Designing an antibody Fv against a YolD-like protein from Oceanobacillus

The target, YolD-like protein (residues named without a prefix): MQKPVLDLDQLEYNGSMIYDAHKQRREVRIKYFDNEFKEITCSIIKPMSVWDMDIKCSNSEGEIEMPFNWVVQVESV

The starting Fv (H: for heavy, L: for light, each numbered sequentially): VH: QITLKESGPTLVKPTQTLTLTCTFSGFSLSTSPVTVSWIRQPPGKALEWLALISAKNVKRNNPSLKSRLTVTKDTSKNQVVLTMTNMDPVDTATYYCARDEDIHGIDYWGQGTLVTVSS VL: DIQMTQSPSSLSTSVGDRVTITCRASQGIIGYLAWYQQKPGKAPKLLIYEADILESGVASRFSGSGSGTDFTFTISSLQPEDVATYFCQQSSEREITFGQGTKLEIK

All structures and binding outcomes here are computed predictions, and none has been measured.

1. H:S54 hydrogen-bonds to D52, H:K56 touches D52 and forms a salt bridge with D54, and L:I96 rests on W51. What follows from H:S54N, H:K56Y and L:I96K? Binding is predicted to weaken greatly, so the starting design remains the baseline. No reliable pose emerges, though removing a charge partner and placing lysine against tryptophan are plausible costs.

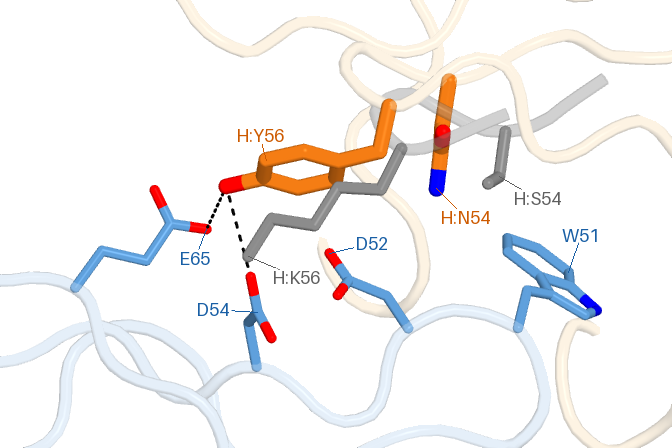
H:K56Y and H:S54N near W51, D52, D54 and E65, with old side chains gray, new ones orange and target residues blue. Here and below, any dashes link polar atoms that lie close in one sampled model; the text counts only contacts that most of the models share.

2. L:I30 and L:R94 make no lasting contact, while L:I96 meets W51. How do L:I30L, L:R94I and L:I96M fare? They outperform in silico and become the baseline. The leucine reaches helical Y19, and the other two settle against V50. Added hydrophobic contact probably helps, though heavy-chain bonds also rearrange, with H:D102 gaining K46 and S49 as polar partners and H:S54 losing D52.

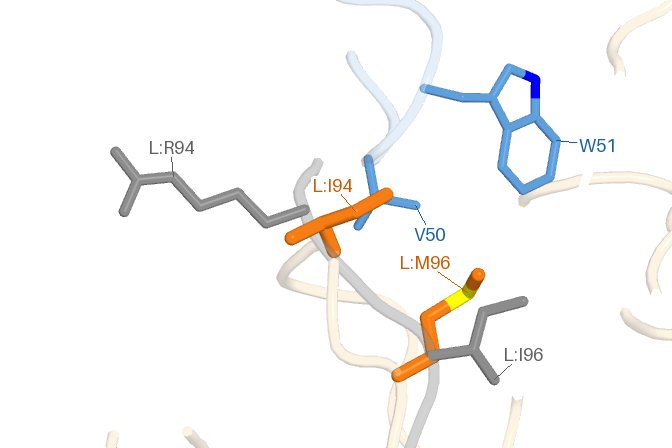
L:I96M and L:R94I beside V50 and W51, with the old binder laid onto the new pose.

3. H:I103 in CDR-H3 lies against P47, and L:E93 grazes V50. What do H:I103P and L:E93S do? They are predicted to strengthen binding and are kept. Both positions retain their contacts, and H:S54 regains its bond to D52. Proline may steady the loop by restricting its backbone, but its share cannot be separated from the serine's.

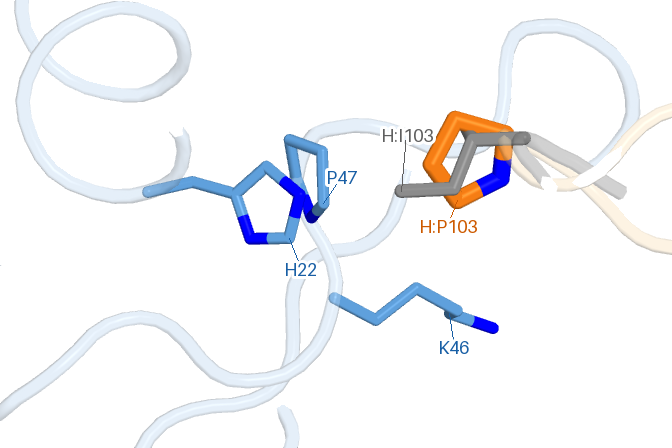
H:I103P with H22, K46 and P47.

4. H:L52 touches W51, H:S54 bonds to D52, and L:E50 bonds to Y19, H22 and, through its backbone, K23. What happens with H:L52S, H:S54R and L:E50T? The modelled interaction gets weaker, and the baseline stands. Both new heavy-chain residues contact W51, the threonine bonds only to K23, and H:K56 loses its salt bridge to D54. Polar losses at both helix and loop likely contribute.

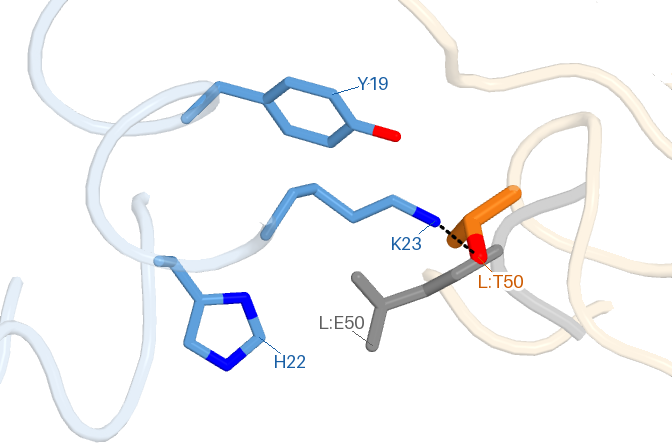
L:E50T with Y19, H22 and K23.

5. H:V58 only brushes W51 and D52, while H:D100 sits against W51. Where do H:V58N and H:D100I lead? This design is predicted to bind more tightly and becomes the baseline. The asparagine hydrogen-bonds to D52 and the W51 backbone, and the isoleucine keeps the W51 contact. Either could help, since an amide suits those polar groups and a hydrocarbon suits the indole ring.

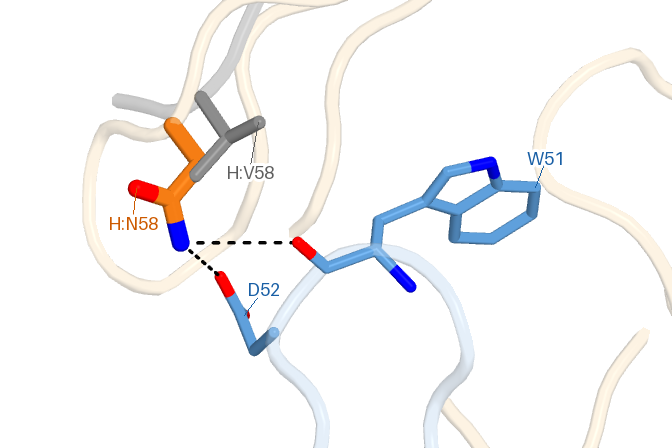
H:V58N beside W51 and D52.

6. H:S54 bonds to D52, L:Y32 touches Y19 and P47 and bonds to the M48 backbone, and L:S93 skims V50 and W51. What of H:S54N, L:Y32M and L:S93L? They underperform in silico and are dropped. The asparagine switches to the W51 backbone, and the methionine keeps only Y19. The leucine reaches M48, M53 and F68, apparently too little compensation.

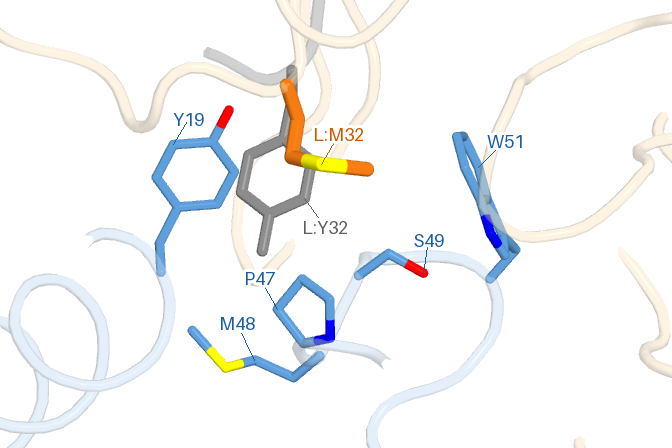
L:Y32M with Y19, P47 and M48.

7. L:L30 touches S16 and Y19, and L:I94 now lies on W51, bonding to it through the backbone. Suppose L:L30V and L:I94R accompany H:S54N, again replacing a partner of D52: what results? The design is far inferior by the score. Valine keeps both helix contacts, but arginine merely grazes V50, and H:N54 and H:N58 both lack a bond to D52. A loosened hold on W51 and D52 is the likely cause.

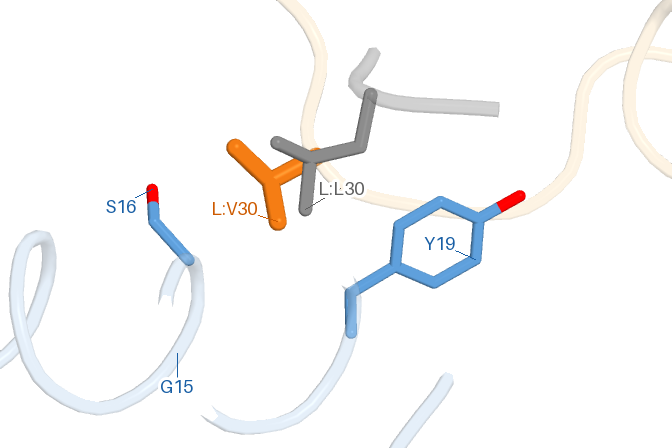
L:L30V with G15, S16 and Y19.

8. H:E101 and H:H104 have no stable contact, and L:I53 scarcely reaches K23. What comes of H:E101D, H:H104Y and L:I53T? The modelled interaction gets stronger, and all three enter the baseline. The tyrosine lies against H22 and P47 and hydrogen-bonds to the I45 backbone, while H:P103 gains M48. The other substitutions add no contacts, so tyrosine is the likeliest contributor, although this step does not isolate it.

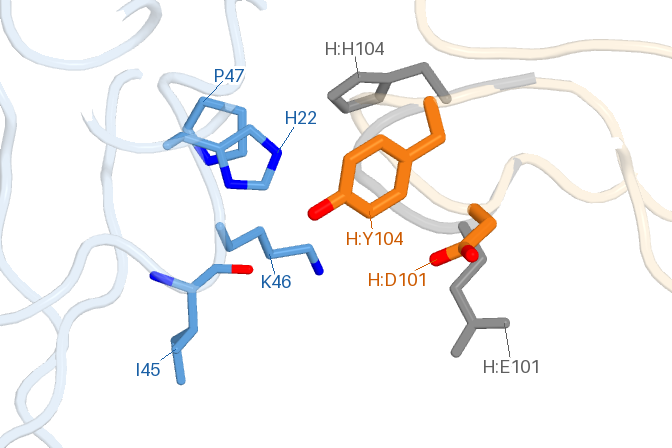
H:H104Y and H:E101D with H22, I45 and P47.

9. With H:Y104 spanning H22, P47 and I45, and L:S93 skimming V50 and W51, how do H:Y104V and L:S93L compare? They are predicted to weaken binding greatly and are discarded. Leucine meets V50, but valine finds no steady partner. It is probably too short to bridge helix and loop, and it has no hydroxyl to offer.

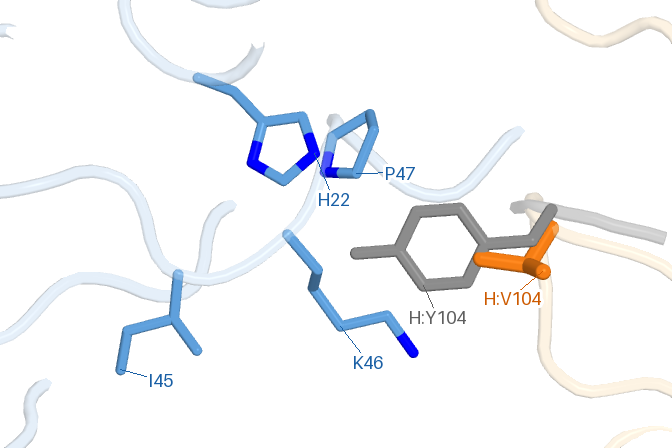
H:Y104V with H22, I45 and P47.

10. H:N58 bonds to D52, and H:P103 fits against K46, P47 and M48. What do H:N58V and H:P103L bring? The design is predicted to bind far more weakly than the baseline. Both new side chains make only glancing contact, and H:D102 loses its S49 bond and W51 contact. This suggests that CDR-H3 sits differently without proline, compounding the loss of the amide.

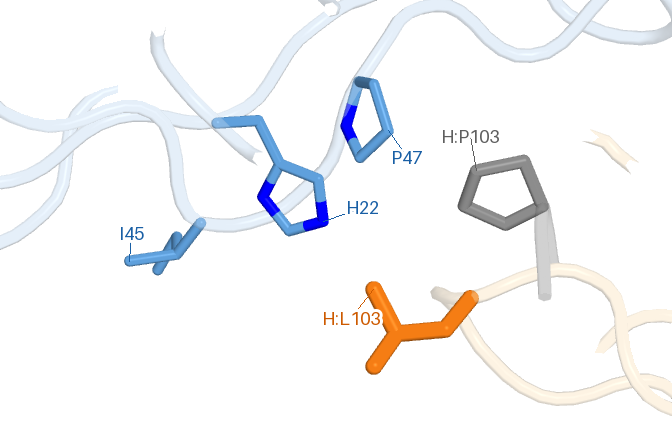
H:P103L near H22, I45 and P47, with the old binder laid onto the new pose.

11. H:S54 bonds to D52, H:R60 bonds to the W51 backbone, and L:S93 lightly touches V50 and W51. How does the design respond to H:S54G, H:R60K and L:S93D? It underperforms the baseline by a wide margin in silico. Both bonds vanish, H:K56 and H:N58 also release D52, and the aspartate only grazes V50. The CDR-H2 contacts seem to depend on one another.

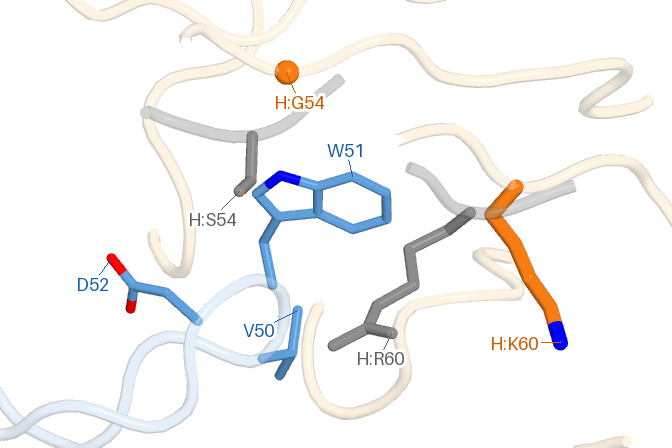
H:R60K and H:S54G with V50, W51 and D52.

12. H:R60 and H:Y104 bond to the target backbone at W51 and I45, respectively. What is the effect of H:R60D and H:Y104F? Binding is predicted to weaken, and neither is kept. Phenylalanine retains H22 and P47, but both backbone bonds disappear. The surviving ring may explain why the setback is smaller than in step 9, though the accompanying substitutions differ.

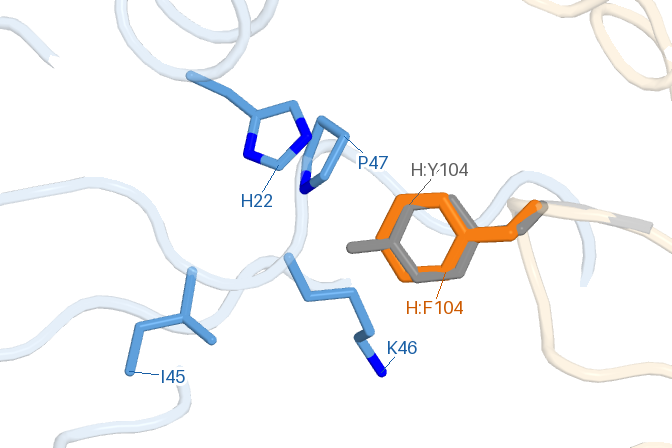
H:Y104F with H22, I45 and P47.

13. Along the helix, H:Y104 meets H22, L:L30 meets S16 and Y19, and the L:G31 backbone bonds to Y19. What about H:Y104Q, L:L30V and L:G31V? The modelled interaction gets much weaker, leaving the baseline in place. Glutamine bonds to H22 but gives up P47 and I45, L:V30 disengages, and L:V31 touches Y19 without the bond. Losing the ring and crowding a glycine site could both matter.

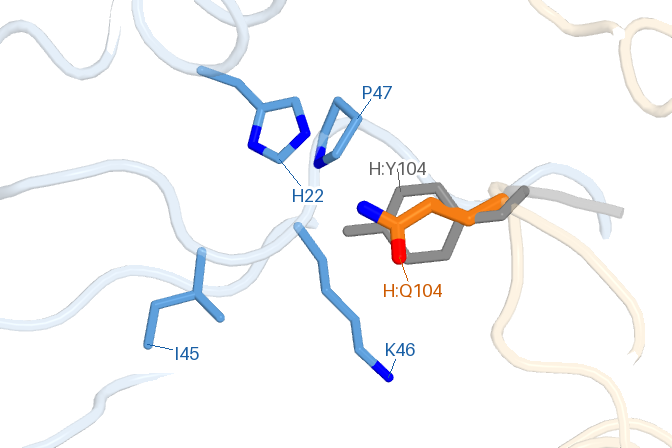
H:Y104Q with H22, I45 and P47.

14. H:N58 holds D52, H:P103 covers K46 through M48, and L:L30 touches S16 and Y19. What if H:N58V, H:P103I and L:L30I restore the starting residues? The result is far inferior to the baseline by the score. Valine cannot make the D52 bond, H:I103 only brushes H22, and L:I30 keeps Y19 alone. H:D102 slips as in step 10, again suggesting that proline positions its neighbor.

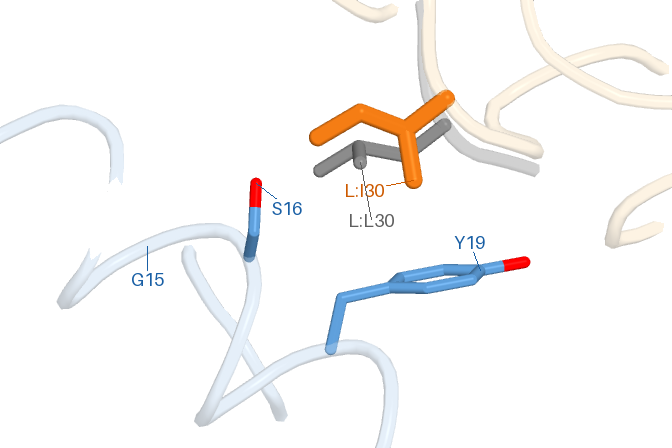
L:L30I with G15, S16 and Y19.

15. L:Y32 links Y19, P47 and the M48 backbone, while L:D52 forms a salt bridge with K23. How do L:Y32I and L:D52Q perform? The pair is predicted to weaken binding sharply and is set aside. Isoleucine keeps only P47, and glutamine has no lasting partner. The missing phenol ring and missing charge probably both loosen the hold on the helix.

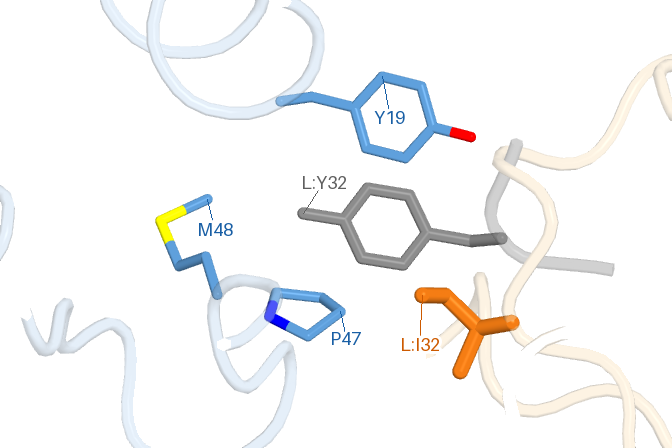
L:Y32I with Y19, P47 and M48.

16. H:A55 grazes D52, H:P103 lies along K46 through M48, and L:L30 meets S16 and Y19. What do H:A55L, H:P103N and L:L30I yield? The design is predicted to bind much more weakly than the baseline. Leucine only skims K46 and D52, asparagine makes no steady contact, and isoleucine misses S16. H:Y104 now touches S49 and W51, pointing to a displaced CDR-H3.

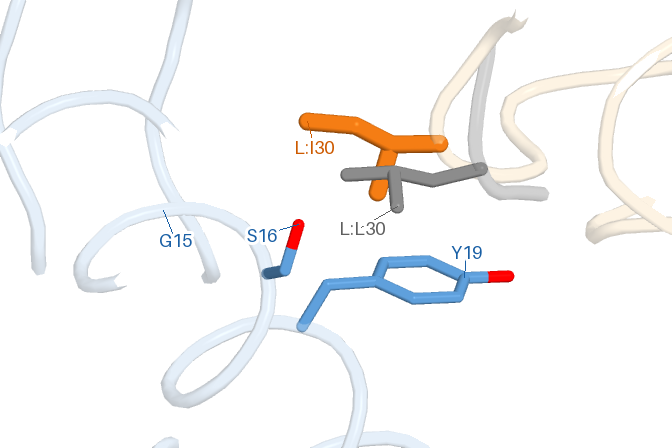
L:L30I beside G15, S16 and Y19.

17. H:P103 and L:Y32 both contact P47 and M48. What happens with the aromatic substitutions H:P103W and L:Y32F? They underperform heavily in silico and are dropped. Tryptophan lies against H22 instead, phenylalanine keeps only Y19, and H:D102 again loses its S49 bond and W51 contact. This loop seems to suit a compact proline, along with a hydroxyl for the M48 backbone.

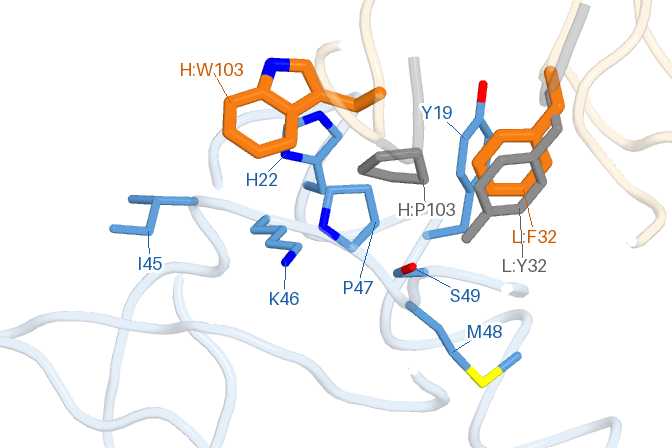
H:P103W and L:Y32F with Y19, H22, P47 and M48.

18. H:L52 touches W51, H:S54 bonds to D52, and H:K56 engages D52 while forming salt bridges with D54 and E65. Where do H:L52F, H:S54Y and H:K56H take the design? The modelled interaction gets far weaker, and the baseline stays. Phenylalanine and tyrosine both meet W51, but histidine finds no stable partner, and H:N58 and H:R60 lose their bonds. Aromatic contact apparently cannot replace the polar network at this acidic patch.

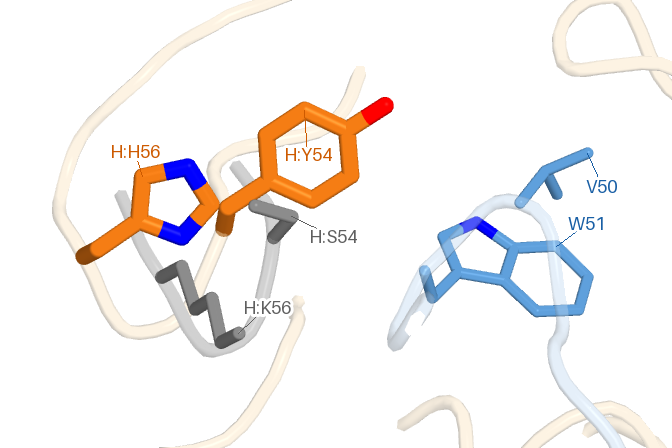
H:K56H and H:S54Y near V50 and W51, with the old binder laid onto the new pose.

The best design comes from step 8 and is predicted to bind far more tightly than the start. It carries H:V58N, H:D100I, H:E101D, H:I103P, H:H104Y, L:I30L, L:I53T, L:E93S, L:R94I and L:I96M.

Its sequence: VH: QITLKESGPTLVKPTQTLTLTCTFSGFSLSTSPVTVSWIRQPPGKALEWLALISAKNNKRNNPSLKSRLTVTKDTSKNQVVLTMTNMDPVDTATYYCARIDDPYGIDYWGQGTLVTVSS VL: DIQMTQSPSSLSTSVGDRVTITCRASQGILGYLAWYQQKPGKAPKLLIYEADTLESGVASRFSGSGSGTDFTFTISSLQPEDVATYFCQQSSSIEMTFGQGTKLEIK

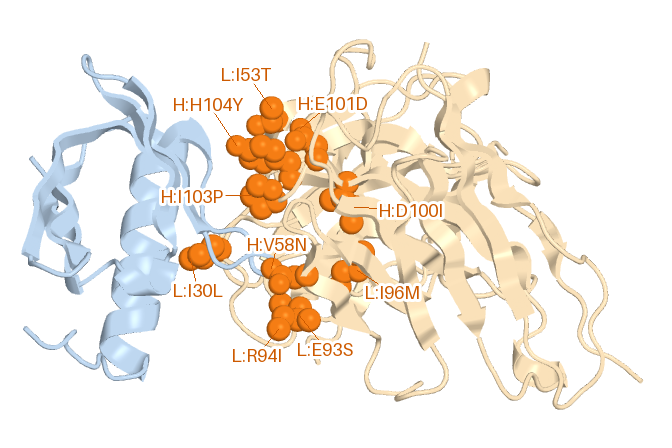
The final complex, with the target pale blue, the binder pale orange and side chains that differ from the start as orange spheres.

What, then, does this target want? Because substitutions come in groups, each preference is an inference. The predictions favor a largely hydrophobic surround for W51, supplied by H:L52, H:I100, L:I94 and L:M96. Beside it they favor hydrogen-bond donors, H:S54 and H:N58 for D52 and H:R60 for the W51 backbone, with positive H:K56 facing D54 and E65.

From I45 to M48, they favor proline at H:103 and tyrosines at H:104 and L:32, whose rings bridge helix and loop and whose hydroxyls can reach the target backbone. Along the helix, they favor leucine at L:30, glycine at L:31 and acidic side chains at L:50 and L:52. They disfavor designs that replace the proline, strip either tyrosine of its ring or hydroxyl, put positive charge at L:94 or L:96, or trade the CDR-H2 polar network for bulk.